# Antibody Fv mutations against an HPt domain-containing protein

The target is an HPt domain-containing protein from Alteromonadaceae.

Target sequence: MVLDKQEALDRLGGNIDLLKMLVTKFVGDYQAIPQDINQFLAAGNTEEALRYVHSIKGAAANLGMHDLMQSAKVCEDNIRANNSLTDSEISELDNAYQAVVSASQQL

Starting Fv, numbered sequentially along each chain: VH: EVQLVESGGGLVQPDGSLRLSCAVSGYDYNNGGMMNWIRQTPGKGLEWVASVAKLLTPQYNPSVKGRITISRDGSKNTFYLQMNSLRAEDTAVYYCAKIESGGKLVVLAVWGQGTLVTVSS VL: DIQLTQSPSSLSASVGDRVTITCRASKSLKYKSSSLLNWYQQKPGRAPKLLIYAASKLQSGVPSRFSGSGSGTDFTLTISSLQPEDFATYYCQQSYLPDFTFGQGTKVEIK

All structures and binding effects here are computed predictions, not measurements.

## 1. Heavy-chain L56V

Heavy-chain L56, in CDR-H2, rests against target L41. Versus the reference (the best design so far, here the starting Fv), L56V is predicted to bind far worse and is dropped. The mutant cannot be placed reliably on the target. Valine may be too short to reach this hydrophobic spot.

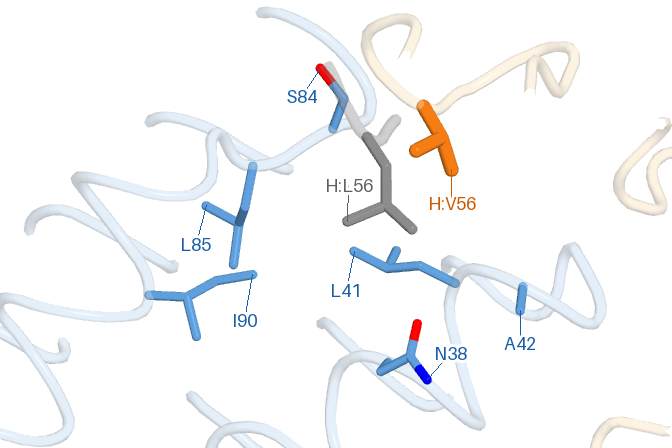
Heavy-chain L56V, with the old side chain gray, the new one orange, and target residues including L41, A42 and L85 blue. Here and below, any dashes link polar atoms that lie close in one sampled model; some don't hold up in repeat predictions, and the text doesn't count them.

## 2. Heavy-chain L56F

An aromatic ring replaces the same leucine beside target L41. Under L56F, predicted affinity goes down sharply, so leucine stays. Again, no dependable binding geometry emerges. Since both a smaller and a larger hydrophobic residue fare badly, shape probably matters here as well as hydrophobicity.

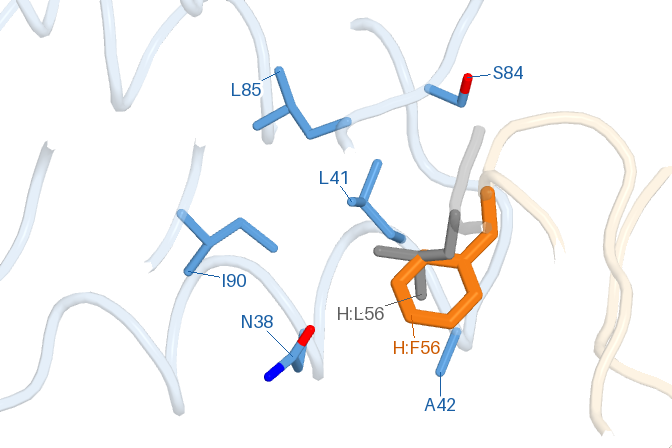
Heavy-chain L56F with target N38, L41, A42 and L85.

## 3. Heavy-chain G32H/K54S

Heavy-chain G32 (CDR-H1) grazes target L41 and G44, while heavy-chain K54 (CDR-H2) has a backbone hydrogen bond to target S84. The pair leaves predicted binding about as it is and is not adopted.

Heavy-chain H32 meets target T46, and S54 keeps the bond, as expected of a backbone contact. Target A43 gains contacts with heavy-chain N30 and I99, but the hydrogen bonds from heavy-chain V106 to target Q39 and light-chain L97 to target Q35 disappear. Gains and losses may cancel.

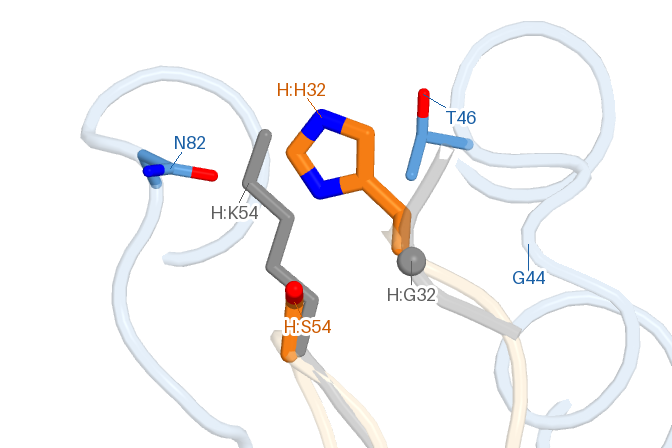
Heavy-chain G32H/K54S with target G44, T46 and N82.

## 4. Light-chain Y96H

Light-chain Y96, in CDR-L3, lies against target Q35. Carrying Y96H, the binder forms a modelled interaction that roughly matches that of the reference, which is retained. The smaller histidine only brushes Q35, suggesting that the tyrosine's packing adds little.

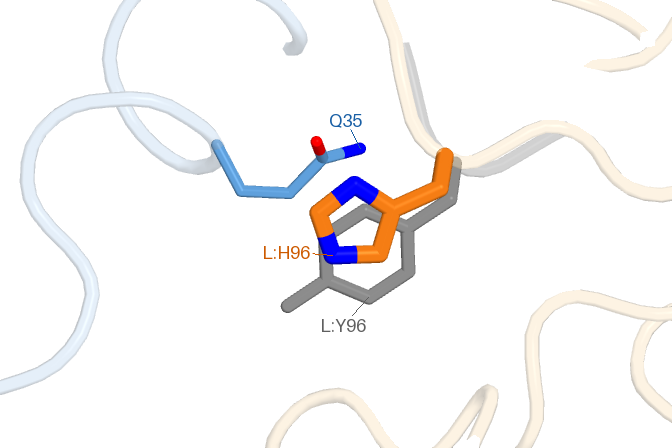
Light-chain Y96H beside target Q35.

## 5. Heavy-chain A53V/L55S/V106L

In CDR-H2, A53 skims target L41, while L55 nestles against target L41, T46 and N82 and hydrogen-bonds to L85, backbone to backbone. In CDR-H3, V106 covers target A42 and A43 and has a backbone hydrogen bond to Q39.

Versus the reference, this mutant is predicted to bind far worse and is discarded. Its placement is uncertain. Losing the leucine's packing is a plausible cause, though the mutations cannot be separated.

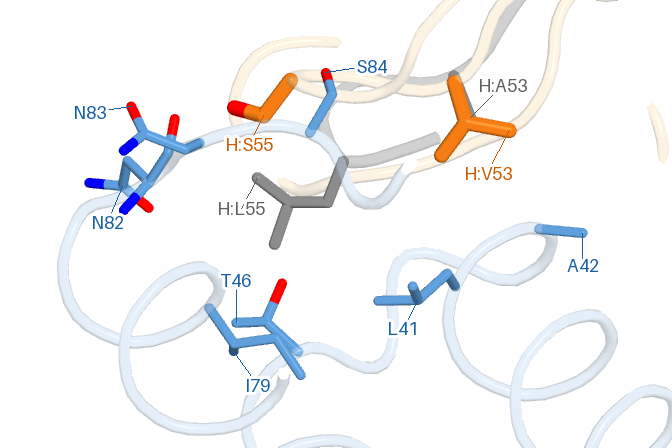
Heavy-chain L55S/A53V laid onto the reference pose, with target L41, T46 and N82.

## 6. Heavy-chain L56Q/T57Y and light-chain L97T

Heavy-chain L56 contacts target L41, and heavy-chain T57 pairs with the backbone of target L85 and touches T86. Light-chain L97 (CDR-L3) lies against target N38 and Q39, with a backbone hydrogen bond to Q35.

Under these mutations, computed affinity falls steeply, and the reference stands. There is no trustworthy pose to inspect. A polar residue at the sensitive heavy-chain position 56 is a likely contributor, but the other changes may also cost.

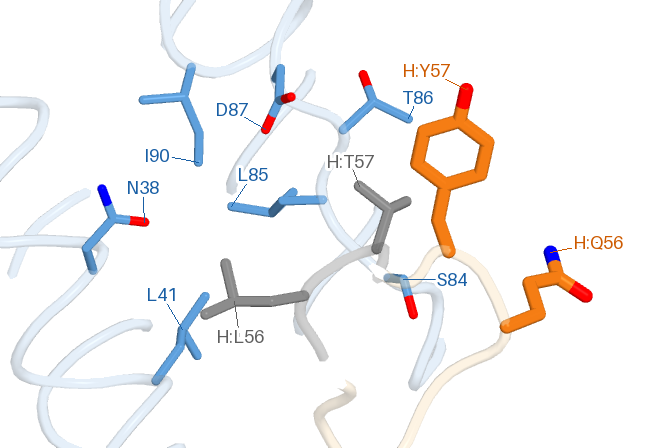
Heavy-chain T57Y/L56Q laid onto the reference pose, with target L41, L85 and T86.

## 7. Light-chain Y31F/K32Y

In CDR-L1, Y31 lies along target A32, Q35, D36 and Q39 and hydrogen-bonds to D36, which also forms a salt bridge with light-chain K32. What Y31F/K32Y does to predicted binding is weaken it greatly, so neither is kept. The complex cannot be modelled with confidence. Removing both the hydroxyl and the positive charge probably deprives the D36 carboxylate of its partners.

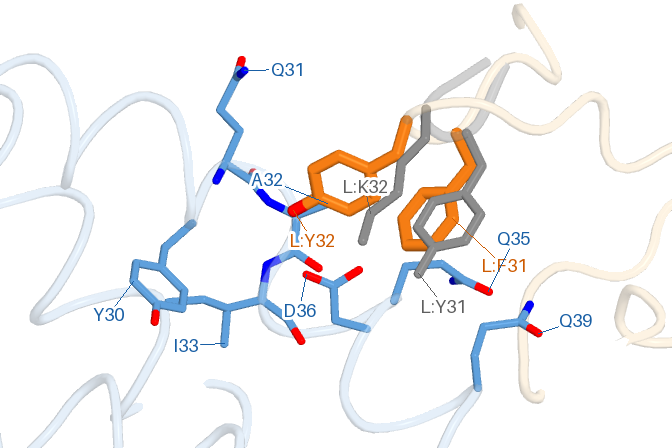
Light-chain Y31F/K32Y laid onto the reference pose, with target Q35, D36 and Q39.

## 8. Heavy-chain G33Q/L55Y/S101E

Heavy-chain G33 (CDR-H1) lightly touches target A42, A43 and G44, and S101 (CDR-H3) just reaches target A43. Heavy-chain L55 sits against target L41, T46 and N82. Carrying these mutations, the binder forms a stronger predicted interaction and becomes the reference.

Heavy-chain Q33 and E101 both press on target A43, and E101 hydrogen-bonds to target N45. Heavy-chain Y55 keeps the leucine's contacts and adds target G44, while heavy-chain L56 gains target A42. Longer side chains seem to close a gap at the end of the target helix, although no single mutation can be credited.

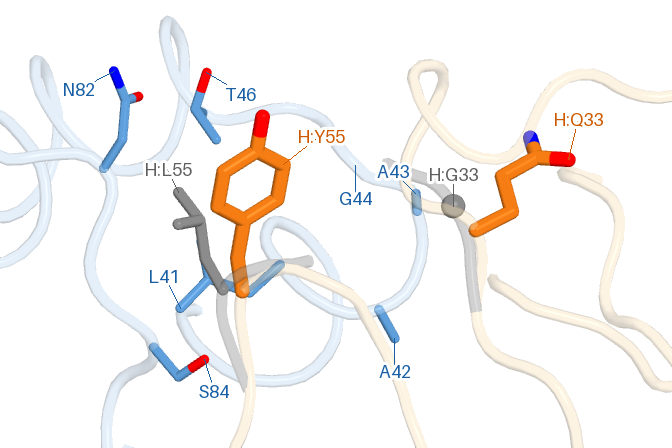
Heavy-chain L55Y/G33Q with target L41, A43, G44 and T46.

## 9. Heavy-chain Q59R

Heavy-chain Q59, in CDR-H2, hydrogen-bonds to target D87. Versus the reference, Q59R is predicted to bind better and is carried forward. Arginine forms a salt bridge with D87 and a hydrogen bond to target N38. Its charge and reach probably explain the gain, which comes even though light-chain L97 loses its packing against target Q39.

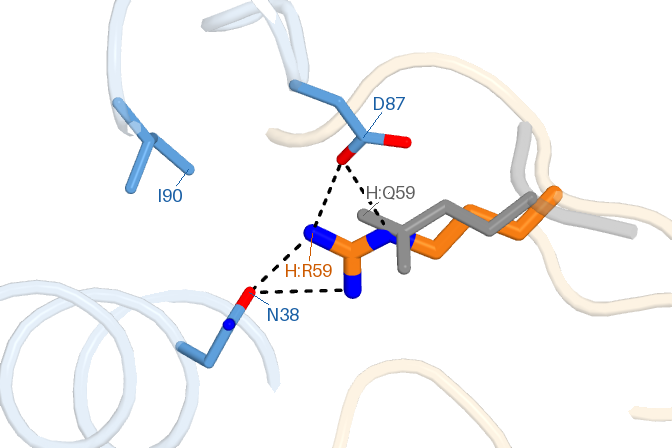
Heavy-chain Q59R with target N38, D87 and I90.

## 10. Heavy-chain G32L/I99L

Heavy-chain G32 skirts target L41 through G44, and I99 (CDR-H3) grazes target A42 and A43. Under G32L/I99L, predicted affinity drops sharply, and the pair is rejected.

Heavy-chain L32 finds no lasting partner, though L99 meets target A43 and light-chain S95 gains a hydrogen bond to target Q39. Heavy-chain M34 loses its backbone bond to target A42, and heavy-chain E101 lets go of target A43 and N45. The new side chains may displace the surrounding loops.

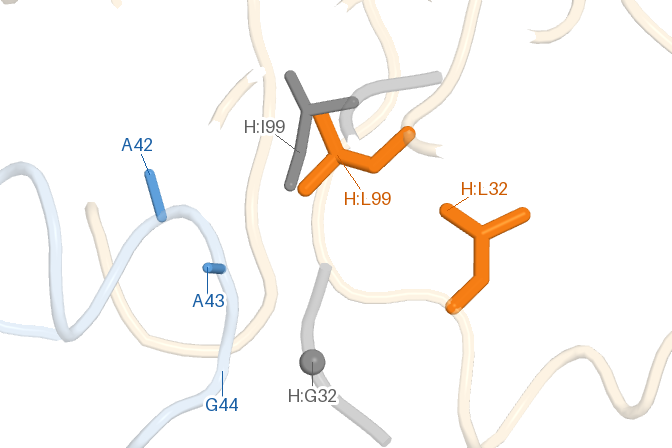
Heavy-chain I99L/G32L with target A42, A43 and G44.

## 11. Heavy-chain Y55L/T57A

Heavy-chain Y55 contacts target L41, T46 and N82, heavy-chain T57 contacts target T86, and both bond to the backbone of target L85. The predicted effect of Y55L/T57A is to strengthen binding, making this mutant the reference.

Those contacts persist, and the restored leucine also reaches target N83. Heavy-chain Q33 gains a hydrogen bond to the target A43 backbone, while heavy-chain K54 loses its bond to target S84. Smaller side chains may let CDR-H2 settle better, but either mutation could be responsible.

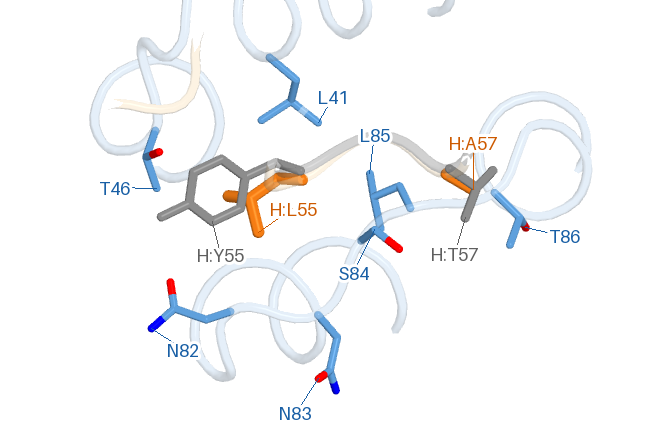
Heavy-chain Y55L/T57A with target L41, N82, N83, L85 and T86.

## 12. Heavy-chain A53F/E101S

Heavy-chain A53 has only glancing contact with target L41, while heavy-chain E101 touches target A43 and hydrogen-bonds to N45. Carrying A53F/E101S, the binder forms a far weaker modelled interaction, so the reference is unchanged.

Heavy-chain F53 presses on target L41 and A42, but heavy-chain L56 shifts from A42 toward target T86 and D87, and heavy-chain L55 leaves target N82. Serine loses the N45 bond. Crowding by the ring and the shorter reach of serine could both contribute.

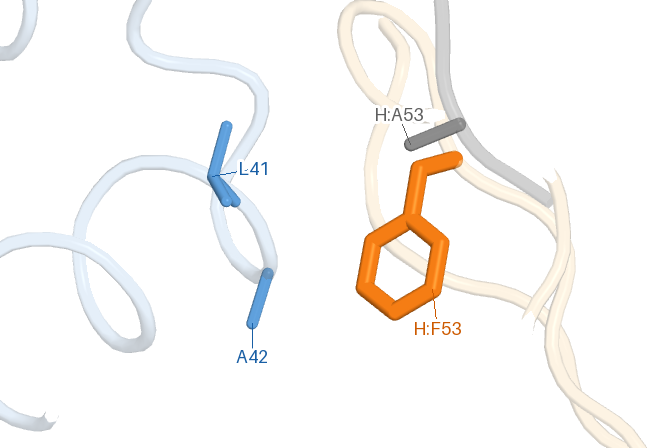
Heavy-chain A53F with target L41 and A42.

## 13. Heavy-chain L56M/R59Q

Heavy-chain L56 rests on target L41 and A42, and heavy-chain R59 bonds to target N38 and D87. Versus the reference, L56M/R59Q is predicted to bind far worse and is set aside.

Methionine trades L41 for N38, and heavy-chain L55 also loses L41. Glutamine retains only a hydrogen bond to D87. Reversing the favorable Q59R probably explains part of the loss, and poorer packing around L41 may add to it.

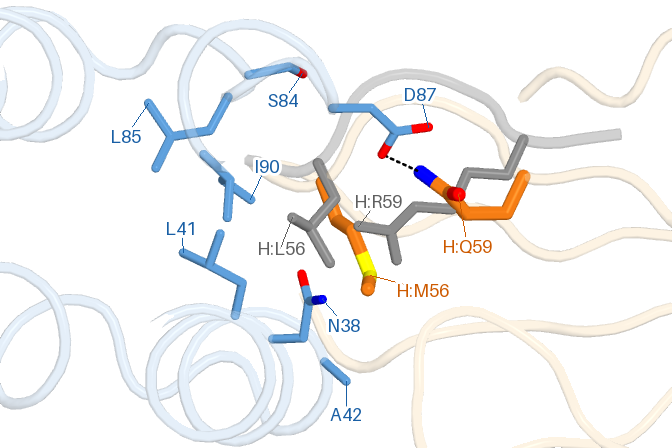
Heavy-chain L56M/R59Q with target N38, L41, A42 and D87.

## 14. Heavy-chain L105F and light-chain Y31N

Heavy-chain L105 (CDR-H3) brushes target Q39. Light-chain Y31 spans target Q35, D36 and Q39 and hydrogen-bonds to D36. Under these mutations, predicted affinity goes down, and neither is retained.

Heavy-chain F105 makes no consistent contact, and light-chain N31 reaches only target Q35. Heavy-chain Q33 and E101 also lose their hydrogen bonds to the target. Asparagine is probably too short to replace the tyrosine, though its effect is not isolated.

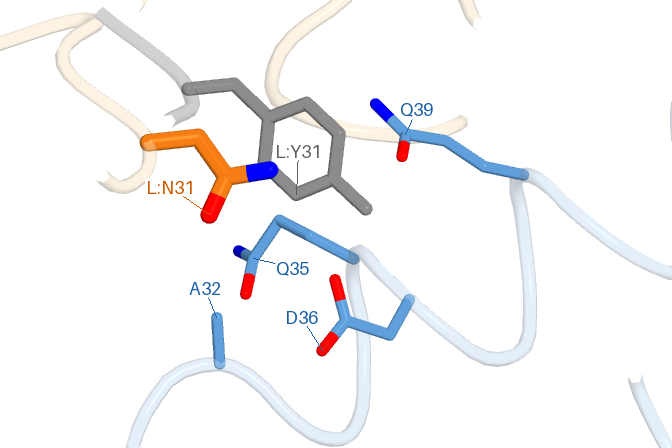
Light-chain Y31N with target A32, Q35, D36 and Q39.

## 15. Heavy-chain L105H and light-chain L97N

Heavy-chain L105 is marginally in touch with target Q39, while light-chain L97 leans on target N38 and has a backbone hydrogen bond to Q35. What the pair does to computed binding is weaken it, so both leucines stay.

Heavy-chain H105 remains peripheral, and light-chain N97 merely skims target Q35. Target N38 now meets light-chain P98 and loses its bond to heavy-chain R59. Light-chain L97 may therefore help organize the contacts around N38.

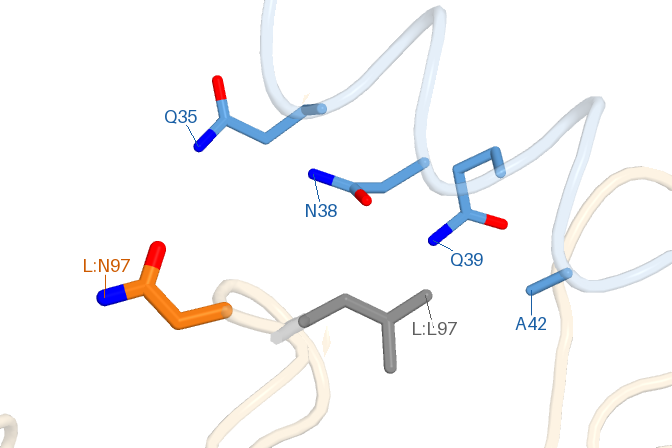
Light-chain L97N with target Q35, N38 and Q39.

## 16. Heavy-chain L55I/L105E

Heavy-chain L55 fits against target L41, T46, N82 and N83, and heavy-chain L105 grazes target Q39. Carrying L55I/L105E, the binder forms a weaker predicted interaction than the reference and is not taken further.

Isoleucine keeps the backbone bond to target L85 but exchanges T46 and N83 for target I79. Glutamate finds no stable partner, and heavy-chain Q33 and E101 lose their hydrogen bonds to the target. Either the altered branching or the added charge might unsettle these loops.

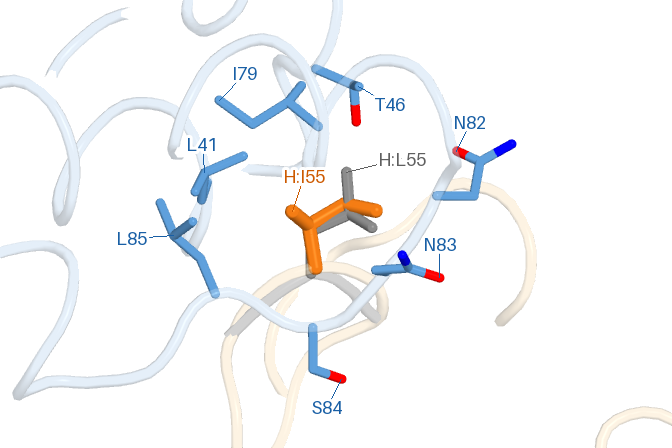
Heavy-chain L55I with target L41, T46, I79 and N82.

## 17. Heavy-chain Q33F/A57L

Heavy-chain Q33 touches target A43 and hydrogen-bonds to its backbone. Heavy-chain A57 pairs with the backbone of target L85 and contacts T86. Versus the reference, Q33F/A57L is predicted to bind far worse and is dropped.

Phenylalanine still touches A43, but its ring cannot supply the hydrogen bond. Leucine adds contact with target S84, while heavy-chain L56 loses target A42. The missing bond and the extra bulk are both plausible causes.

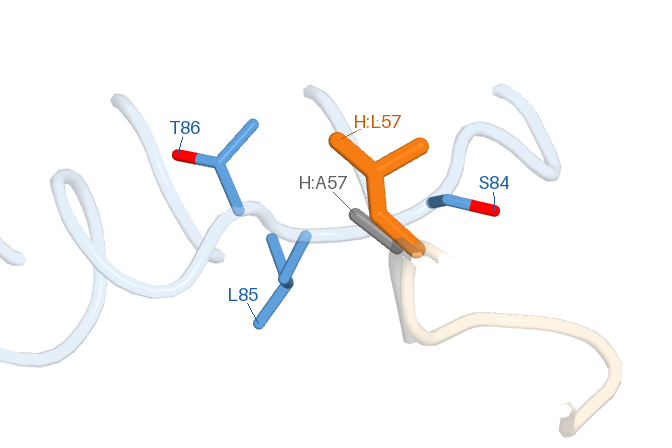
Heavy-chain A57L with target S84, L85 and T86.

## Final design and what the target wants

The best design is mutant 11, which carries heavy-chain G33Q/T57A/Q59R/S101E and the original light chain. It is predicted to bind far better than the starting Fv.

Final sequence: VH: EVQLVESGGGLVQPDGSLRLSCAVSGYDYNNGQMMNWIRQTPGKGLEWVASVAKLLAPRYNPSVKGRITISRDGSKNTFYLQMNSLRAEDTAVYYCAKIEEGGKLVVLAVWGQGTLVTVSS VL: DIQLTQSPSSLSASVGDRVTITCRASKSLKYKSSSLLNWYQQKPGRAPKLLIYAASKLQSGVPSRFSGSGSGTDFTLTISSLQPEDFATYYCQQSYLPDFTFGQGTKVEIK

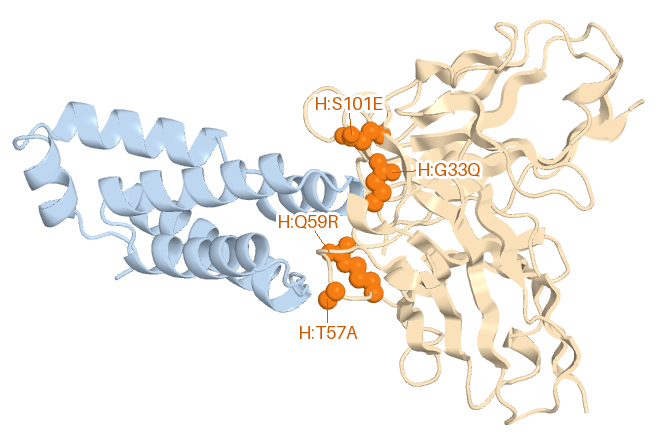
The whole final complex, with the target pale blue, the binder pale orange, and side chains that differ from the start as orange spheres.

Around target L41 and A42, the predictions favor closely fitted hydrophobic side chains: leucine at heavy-chain 56, and leucine at 55, where tyrosine is also tolerated. Backbone hydrogen bonds tie heavy-chain 55 and 57 to target L85, heavy-chain M34 to target A42, and heavy-chain V106 to target Q39.

Beyond this core, they favor polar side chains long enough to reach a partner. Heavy-chain R59, facing target D87 and N38, is the only gain shown in isolation. Heavy-chain Q33 and E101, facing target A43 and N45, and the small heavy-chain A57 are supported in combination. The predictions also favor keeping light-chain Y31 and K32 at target D36, and light-chain L97 at target Q35 and N38.

They argue most directly against replacing heavy-chain L56. Combined mutants also suggest avoiding serine or isoleucine at heavy-chain 55, added bulk at heavy-chain 53 or 57, and the removal of polar partners for target D36, A43, N45 or D87.